Scientist: The target is a DUF669 domain-containing protein from Vibrionaceae, possibly just one domain of it: MSQKVEKENEVDLFTIVKEGQSPKLSPKSESFLEYQIAYKEDDQEFYIRVSKNSSSGLFSNSWVRLEAIFALLDDQVGKTLKSTALKPVITGGSSNSSGFLAAILRTISILDPVPDNVFLHQVSERYEVVKTELRALASNPD

The starting minibinder is: GIYTDDDEMLVIWYLNDRFDELAGRFSKEKLEELERIYESKIKELVKKYGYPIKVAIAIIDKELREYVARQ

Co-folded model of the target and the binder:
């Protein structure tokens, strides 16, 4: 009885703290993505995911831990990276998950484009400001 | 041949665009199956048969369009 109740209380509770829309990286695409950022009470961590593909095409809605993204990108400041560099933070999902995540990170100003190369991203000059803003979402959930 | 990160980005963009066009013609489960099959075919043409990535995509796109036309 108490073991079951404790396990149910520890089940993943995601509170949506931010959401929005993002264009896709492909210049030909006319559809868009929706994304969500949530706070998970169980581990007190923020997560981000694709929540919708407006084309009704394939996507993965698996949650990705924000601090895992930050740990990866902290090592990329001053460098360029391709969307595939994001694969280590993604668990499961479809083949387009890294490109979709990259598009969302561009939209929220974690990543910037690299001039003259549509495949490359760079860590945004606003990265540290945005990190701070995202980490503060739990303090002001509304 | 060599299947590079740039090749993978081109394949991902192709598959995303093509399968967006097919949304609504097939169930989600069928779209997932088809995406896996045709992605694998593109990779095979590059890795095993040495095709340039754009040629591999063109060949497999024709095959996929023919498959869809028969459905």
């Amino acid at each position: 009885m108490s073991q079951k109740v404790e396990k149910e209380n520890e089940v993943d509770l995601f509170t949506i703290v931010k959401e929005g829309q993002s264009p896709k990286l492909s210049p030909k695409s006319e559809s868009f993505l929706e994304y969500q950022i949530a706070y998970k009470e169980d581990d007190q961590e923020f997560y981000i995911r694709v929540s919708k593909n407006s084309s009704s095409g394939l996507f993965s809605n698996s949650w990705v831990r924000l601090e895992a993204i930050f740990a990866l990108l902290d090592d990329q400041v001053g460098k360029t990276l391709k969307s595939t560099a994001l694969k280590p933070v993604i668990t499961g999902g479809s083949s387009n998950s890294s490109g979709f995540l990259a598009a969302i990170l561009r939209t929220i100003s974690i990543l910037d484009p690299v001039p003259d190369n549509v495949f490359l991203h760079q860590v945004s000059e606003r990265y540290e400001v945005v990190k701070t803003e995202l980490r503060a979402l739990a303090s002001n959930p509304d | 041949g060599i299947y590079t990160d740039d090749d993978e980005m081109l394949v991902i963009w192709y598959l995303n665009d093509r399968f967006d066009e097919l949304a609504g013609r097939f169930s989600k489960e069928k779209l997932e199956e088809l995406e896996r099959i045709y992605e694998s075919k593109i990779k095979e043409l590059v890795k095993k048969y040495g095709y340039p990535i754009k040629v591999a995509i063109a060949i497999i796109d024709k095959e996929l369009r023919e498959y869809v036309a028969r459905q």

Colleague: Every structure and effect on binding here is a model's best guess, computed rather than measured.

Scientist: Tell me whether the binder gains or loses affinity with aspartate in place of Asn16 and lysine in place of Gly24.

Colleague: It gains a great deal of predicted affinity and becomes the current lead. Asn16, in the binder's first helix, rests against the target's Phe100. Asp16 instead forms a salt bridge with the target's Lys24, which binder Asp20 gives up, and hydrogen bonds to target Asn53 and Ser55. Binder position 24 makes no lasting contact either way. A carboxylate suits this polar patch and may explain the gain, though the changes come together and neighbouring contacts shift too.

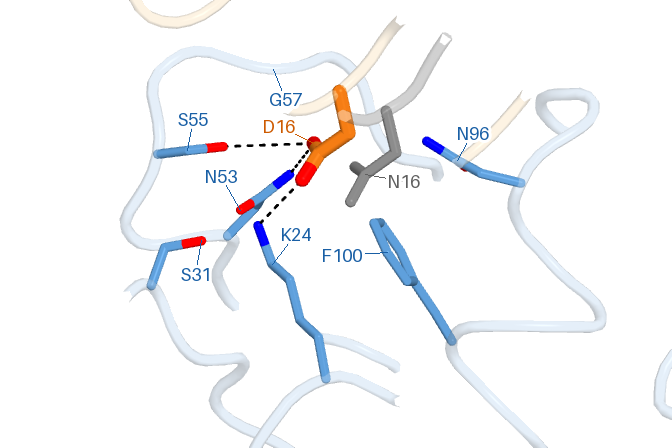
Aspartate in place of Asn16 near target Lys24, Asn53, Ser55 and Phe100, with the old side chain gray, the new one orange and target residues blue. These views use one predicted model apiece and draw its polar contacts as dashes; the text goes by what most predictions agree on, which may be fewer bonds.

Scientist: Would leucine in place of Ile12 and asparagine in place of Asp20 be a step backward?

Colleague: No, a predicted step forward, and this design becomes the current lead. Leu12 lies against the target's Ser95 and Asn96, as isoleucine does. Asn20 stays against target Ser55 but loses aspartate's hydrogen bond to the Ser56 backbone. The contacts don't explain the gain. Leucine generally suits a helix better, and asparagine removes a negative charge near binder Asp16, so either might contribute.

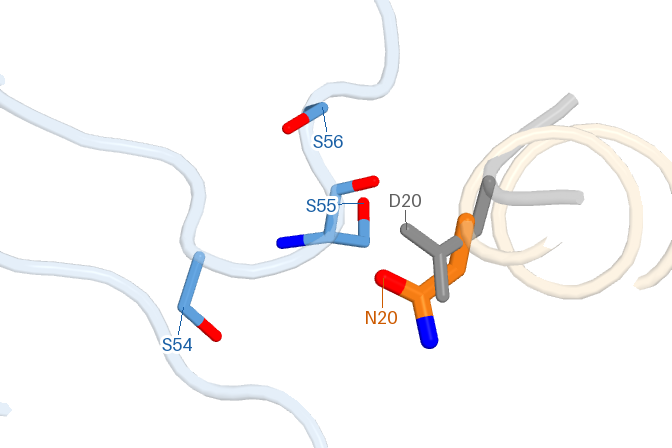
Asparagine in place of Asp20, with target Ser54, Ser55 and Ser56.

Scientist: Would methionine in place of Leu10 be a gain or a loss for binding?

Colleague: Neither one, by prediction, so the current lead keeps leucine. Both side chains reach from the first helix to the target's Phe119, and either seems to offer its ring an adequate nonpolar surface.

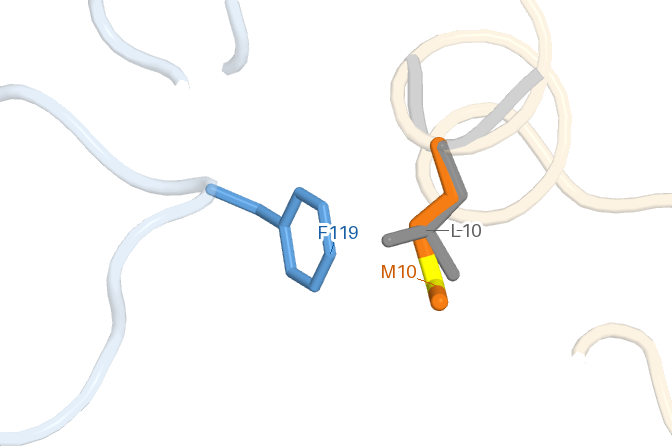
Methionine in place of Leu10, with target Phe119.

Scientist: Tighter or looser binding with glutamate in place of Asp6 and threonine in place of Asp16?

Colleague: Much looser in the prediction, and neither change is kept. The binder has no reliable placement on the target. In the current lead, Asp6 pairs with target Lys82 and touches Phe119. Glutamate preserves that charge with a longer reach, whereas threonine removes the charge facing target Lys24. That makes position 16 the likelier cause, without clearing position 6.

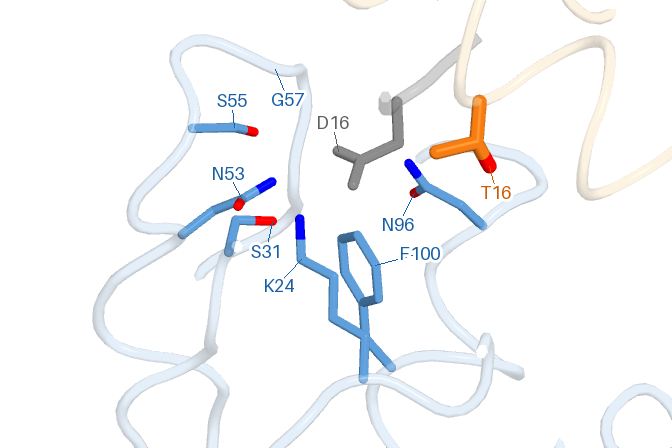
Threonine in place of Asp16, with target Lys24, Asn53 and Ser55.

Scientist: Does the variant with leucine in place of Glu39 gain or lose affinity?

Colleague: It gains predicted affinity and becomes the current lead. Position 39, in the second helix, only grazes the target's Ser95 with either residue. Elsewhere, binder Phe19 now meets target Leu58. The benefit may be indirect, with an uncharged, helix-friendly residue letting the binder settle slightly differently.

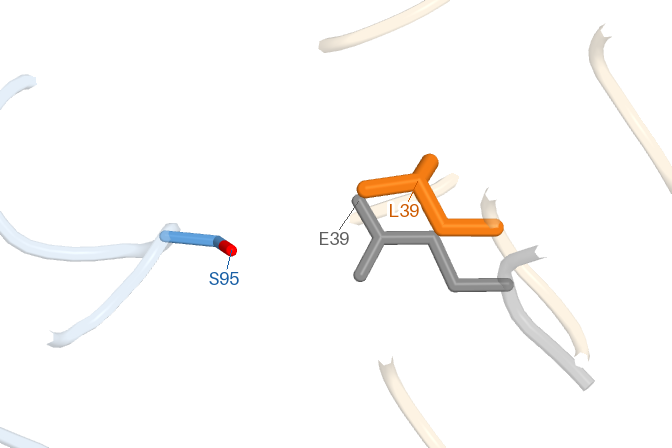
Leucine in place of Glu39, with target Ser95.

Scientist: Would asparagine in place of Asp5 and isoleucine in place of Met9 set the binder back?

Colleague: Yes, predicted binding worsens sharply, so both are dropped. Asp5 sits against the target's Thr84 and hydrogen bonds to it, while Asn5 hardly reaches it. Met9 spans target Ser83 and Phe119, but the shorter, branched isoleucine retains only Phe119. Either loss could loosen this end of the first helix.

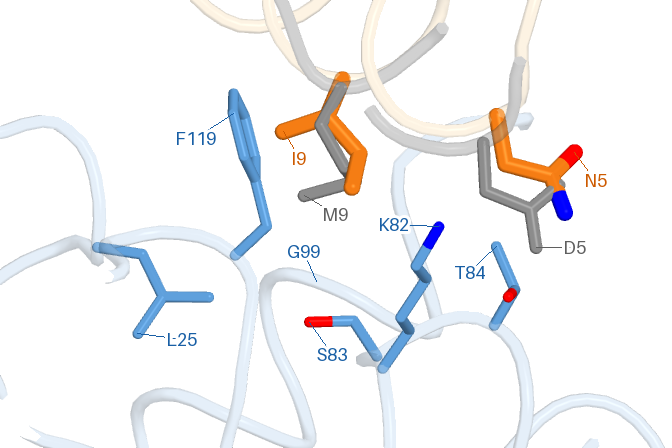
Isoleucine in place of Met9 and asparagine in place of Asp5, with target Ser83, Thr84 and Phe119.

Scientist: Is phenylalanine in place of Leu39 a gain or a loss?

Colleague: A predicted loss, and leucine stays. Phenylalanine makes the same glancing contact with target Ser95, so the contacts offer no explanation. Since leucine outdoes both glutamate and phenylalanine, size or shape may matter here alongside nonpolar character.

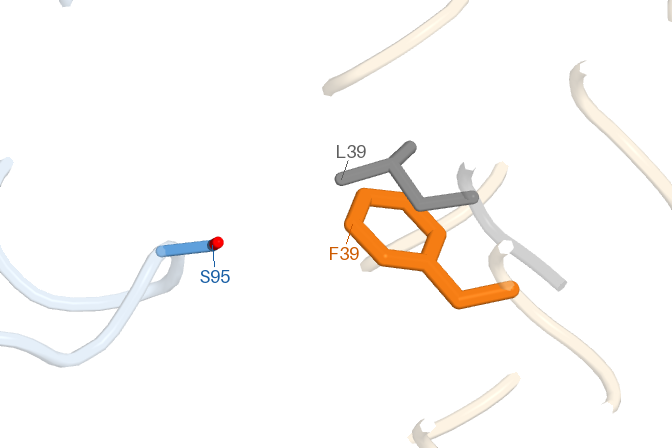
Phenylalanine in place of Leu39, with target Ser95.

Scientist: Is binding tighter or looser with proline in place of Glu8 and glutamine in place of Glu35?

Colleague: Far looser, the model predicts, with no dependable bound arrangement, so the current lead stands. Glu8 forms a salt bridge with target Lys87. Glu35, in the second helix, lies against target Leu58 and hydrogen bonds to Ser95. Proline removes a charge and tends to disrupt helices, while glutamine looks milder, but their effects can't be separated.

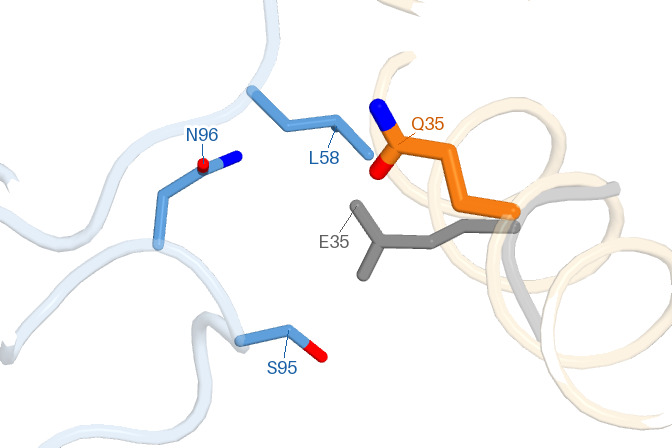
Glutamine in place of Glu35, overlaid on the current lead's pose, with target Leu58, Ser95 and Asn96.

Scientist: Tell me whether affinity rises or falls with threonine in place of Leu10 and phenylalanine in place of Asp16.

Colleague: Predicted affinity falls steeply, and both are discarded. The model can't place this design with any certainty. Threonine offers less nonpolar surface for target Phe119, and phenylalanine can't reproduce aspartate's salt bridge to target Lys24 or its hydrogen bond to Asn53. Both could contribute.

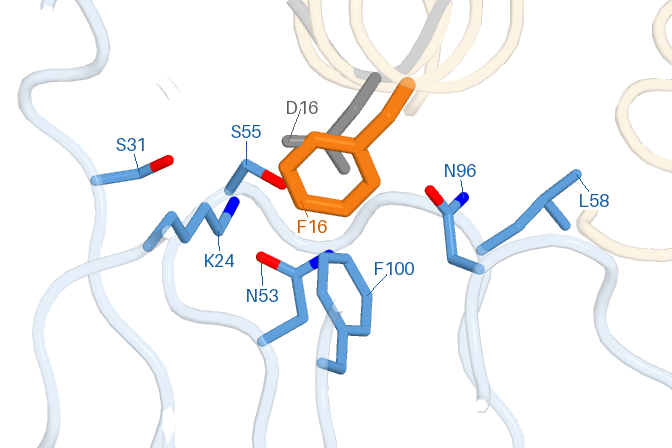
Phenylalanine in place of Asp16, overlaid on the current lead's pose, with target Lys24, Asn53 and Phe100.

Scientist: Would arginine in place of Leu10 and histidine in place of Asp16 be a step backward?

Colleague: Yes, a large one in the prediction, again without a trustworthy placement, and neither is retained. Arginine puts a charge where leucine meets target Phe119. Histidine can form hydrogen bonds but is bulkier than aspartate and offers target Lys24 no negative charge. This pair doesn't reveal which matters more.

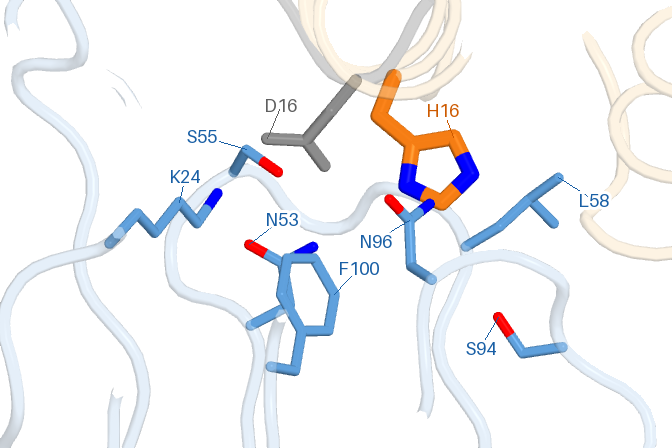
Histidine in place of Asp16, overlaid on the current lead's pose, with target Lys24, Asn53 and Ser55.

Scientist: Would leucine in place of Asp16, on its own, be a gain or a loss?

Colleague: A heavy predicted loss, with no convincing bound position, so aspartate stays. Leucine can neither pair with target Lys24 nor hydrogen bond to Asn53. This design isolates position 16, and it suggests that losing the carboxylate could also account for the threonine, phenylalanine and histidine results.

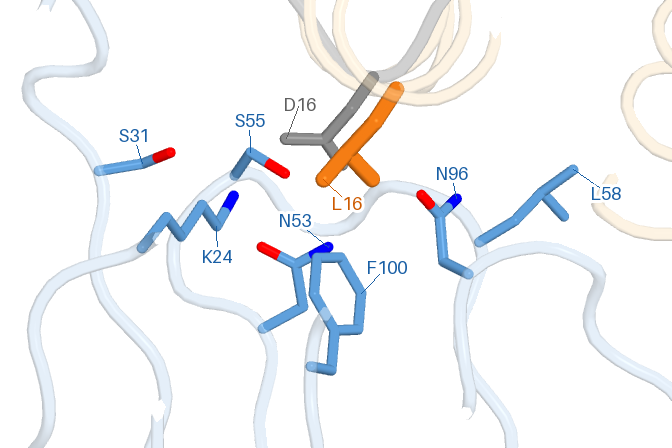
Leucine in place of Asp16, overlaid on the current lead's pose, with target Lys24, Asn53 and Phe100.

Scientist: Tighter or looser with glycine in place of Asp5 and threonine in place of Asp6?

Colleague: Much looser, as modelled, and both aspartates remain. Gly5 loses the hydrogen bond to target Thr84 and only brushes that residue and Lys82. Thr6 still touches target Phe119, but its link to Lys82 goes from a salt bridge to a hydrogen bond. Weaker polar contacts probably matter, and glycine may also fray the helix's start.

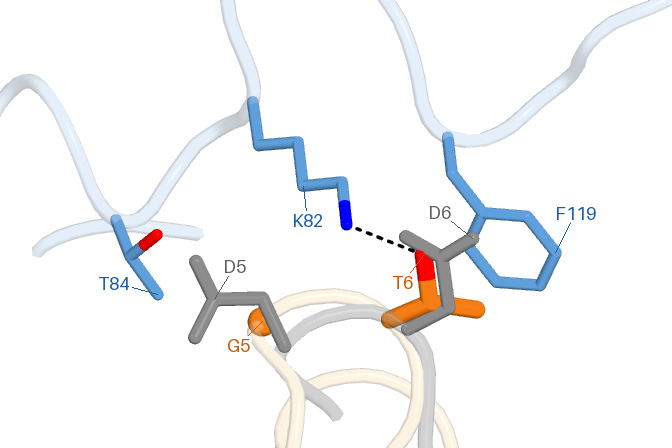
Threonine in place of Asp6 and glycine in place of Asp5, with target Lys82, Thr84 and Phe119.

Scientist: Does the binder gain or lose affinity with glutamine in place of Met9 and aspartate in place of Leu31?

Colleague: It loses much of its predicted affinity, so the current lead is unchanged. Gln9 keeps target Phe119 but misses Ser83, as isoleucine does. Leu31, in the second helix, sits against target Leu58, whereas Asp31 finds no stable partner. Binder Phe19 also leaves Leu58, and binder Ala23 leaves target Ser56. Both changes put polar groups where nonpolar ones seem to fit.

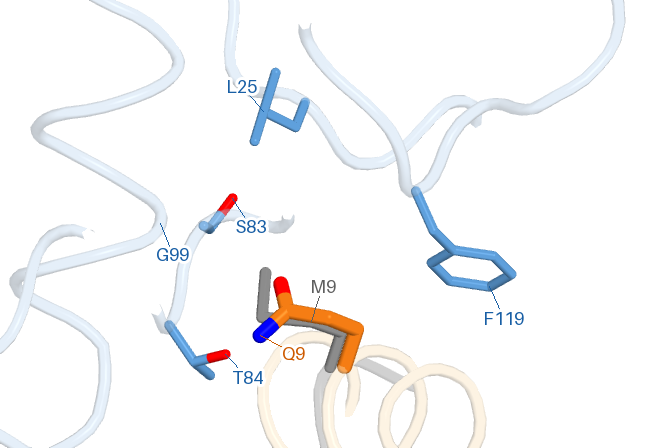
Glutamine in place of Met9, with target Ser83, Thr84 and Phe119.

Scientist: Would leucine in place of Trp13 set the binder back?

Colleague: Yes, predicted binding worsens greatly, and tryptophan stays. From the middle of the first helix, Trp13 nestles among the target's loop residues Leu25, Ser26, Pro27, Val118 and Phe119. With leucine, the model finds no credible docking position. Leucine is nonpolar too, but probably too small to bridge these loops as the broad indole ring does.

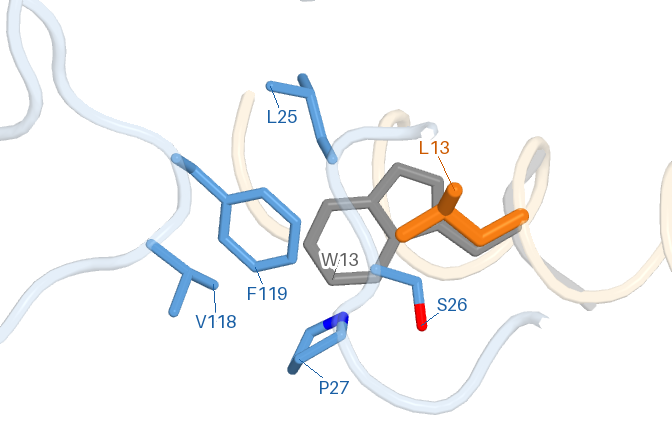
Leucine in place of Trp13, with target Leu25, Ser26, Pro27, Val118 and Phe119.

Scientist: Would alanine in place of Lys28 and lysine in place of Glu35 be a gain or a loss?

Colleague: A large predicted loss, and neither is carried forward. Lys28 skims target Leu58 and Phe59, and alanine skims only Leu58. Lys35 keeps glutamate's contact with Leu58 and a hydrogen bond to Ser95, so little changes locally. Elsewhere, binder Glu8 loses target Lys87 and binder Phe19 loses Leu58. The charge reversal may shift the binder, but the cause is uncertain.

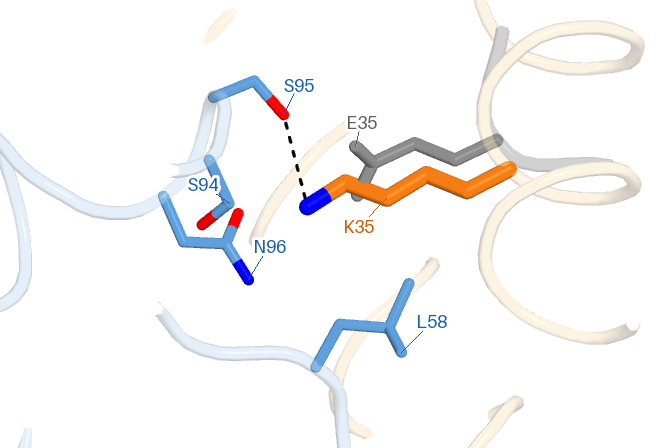
Lysine in place of Glu35, with target Leu58, Ser95 and Asn96.

Scientist: Tighter or looser with alanine in place of Glu8 and methionine in place of Leu12?

Colleague: Looser in the prediction, so both are left out. Ala8 gives up the salt bridge to target Lys87. Met12 touches target Asn96 as well as Ser95, where leucine in the current lead reaches only Ser95, and binder Met9 picks up target Gly99. The added contact may not repay the lost charge pair, though neither change is isolated.

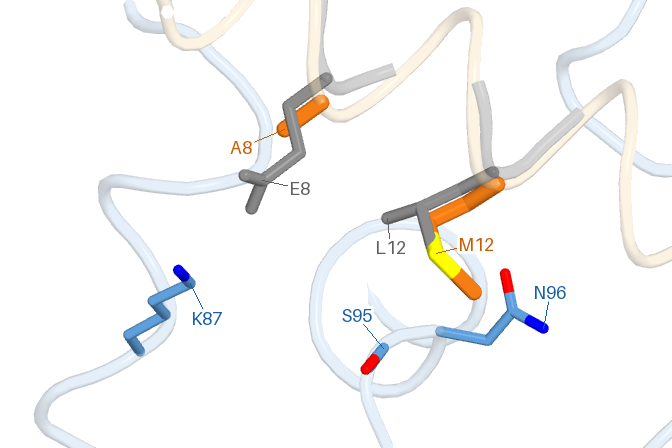
Methionine in place of Leu12 and alanine in place of Glu8, with target Lys87, Ser95 and Asn96.

Scientist: Which design comes out best overall?

Colleague: The one carrying Leu12, Asp16, Asn20, Lys24 and Leu39. It is predicted to bind far better than the start, with a confidently modelled interface: GIYTDDDEMLVLWYLDDRFNELAKRFSKEKLEELERIYLSKIKELVKKYGYPIKVAIAIIDKELREYVARQ

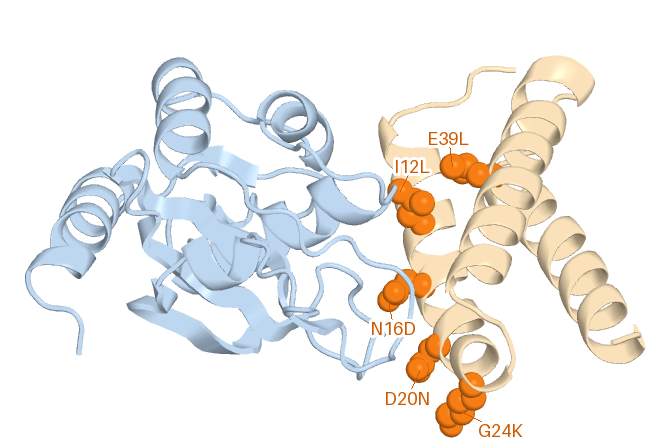
The whole final complex, with the target pale blue, the binder pale orange and side chains that differ from the start as orange spheres.

Scientist: What does this target want from a binder?

Colleague: The predictions favor a first helix with a large aromatic at position 13, between the target's Leu25 and Phe119 loops, and aspartate at 16, facing target Lys24 and Asn53. Single changes support these two most directly. They also favor methionine at 9 and leucine or methionine at 10 against target Phe119. Acidic residues at 5, 6 and 8 appear to suit target Thr84, Lys82 and Lys87, though that evidence comes from paired changes.

Around target Leu58, they favor nonpolar contact from binder Phe19 and Leu31, with Glu32 and Glu35 alongside. Near target Ser95, leucine does well at 12 and beats glutamate and phenylalanine at 39. They argue against shrinking the binder's Trp13, removing the charge at 16, putting proline in the first helix or making its nonpolar contacts polar.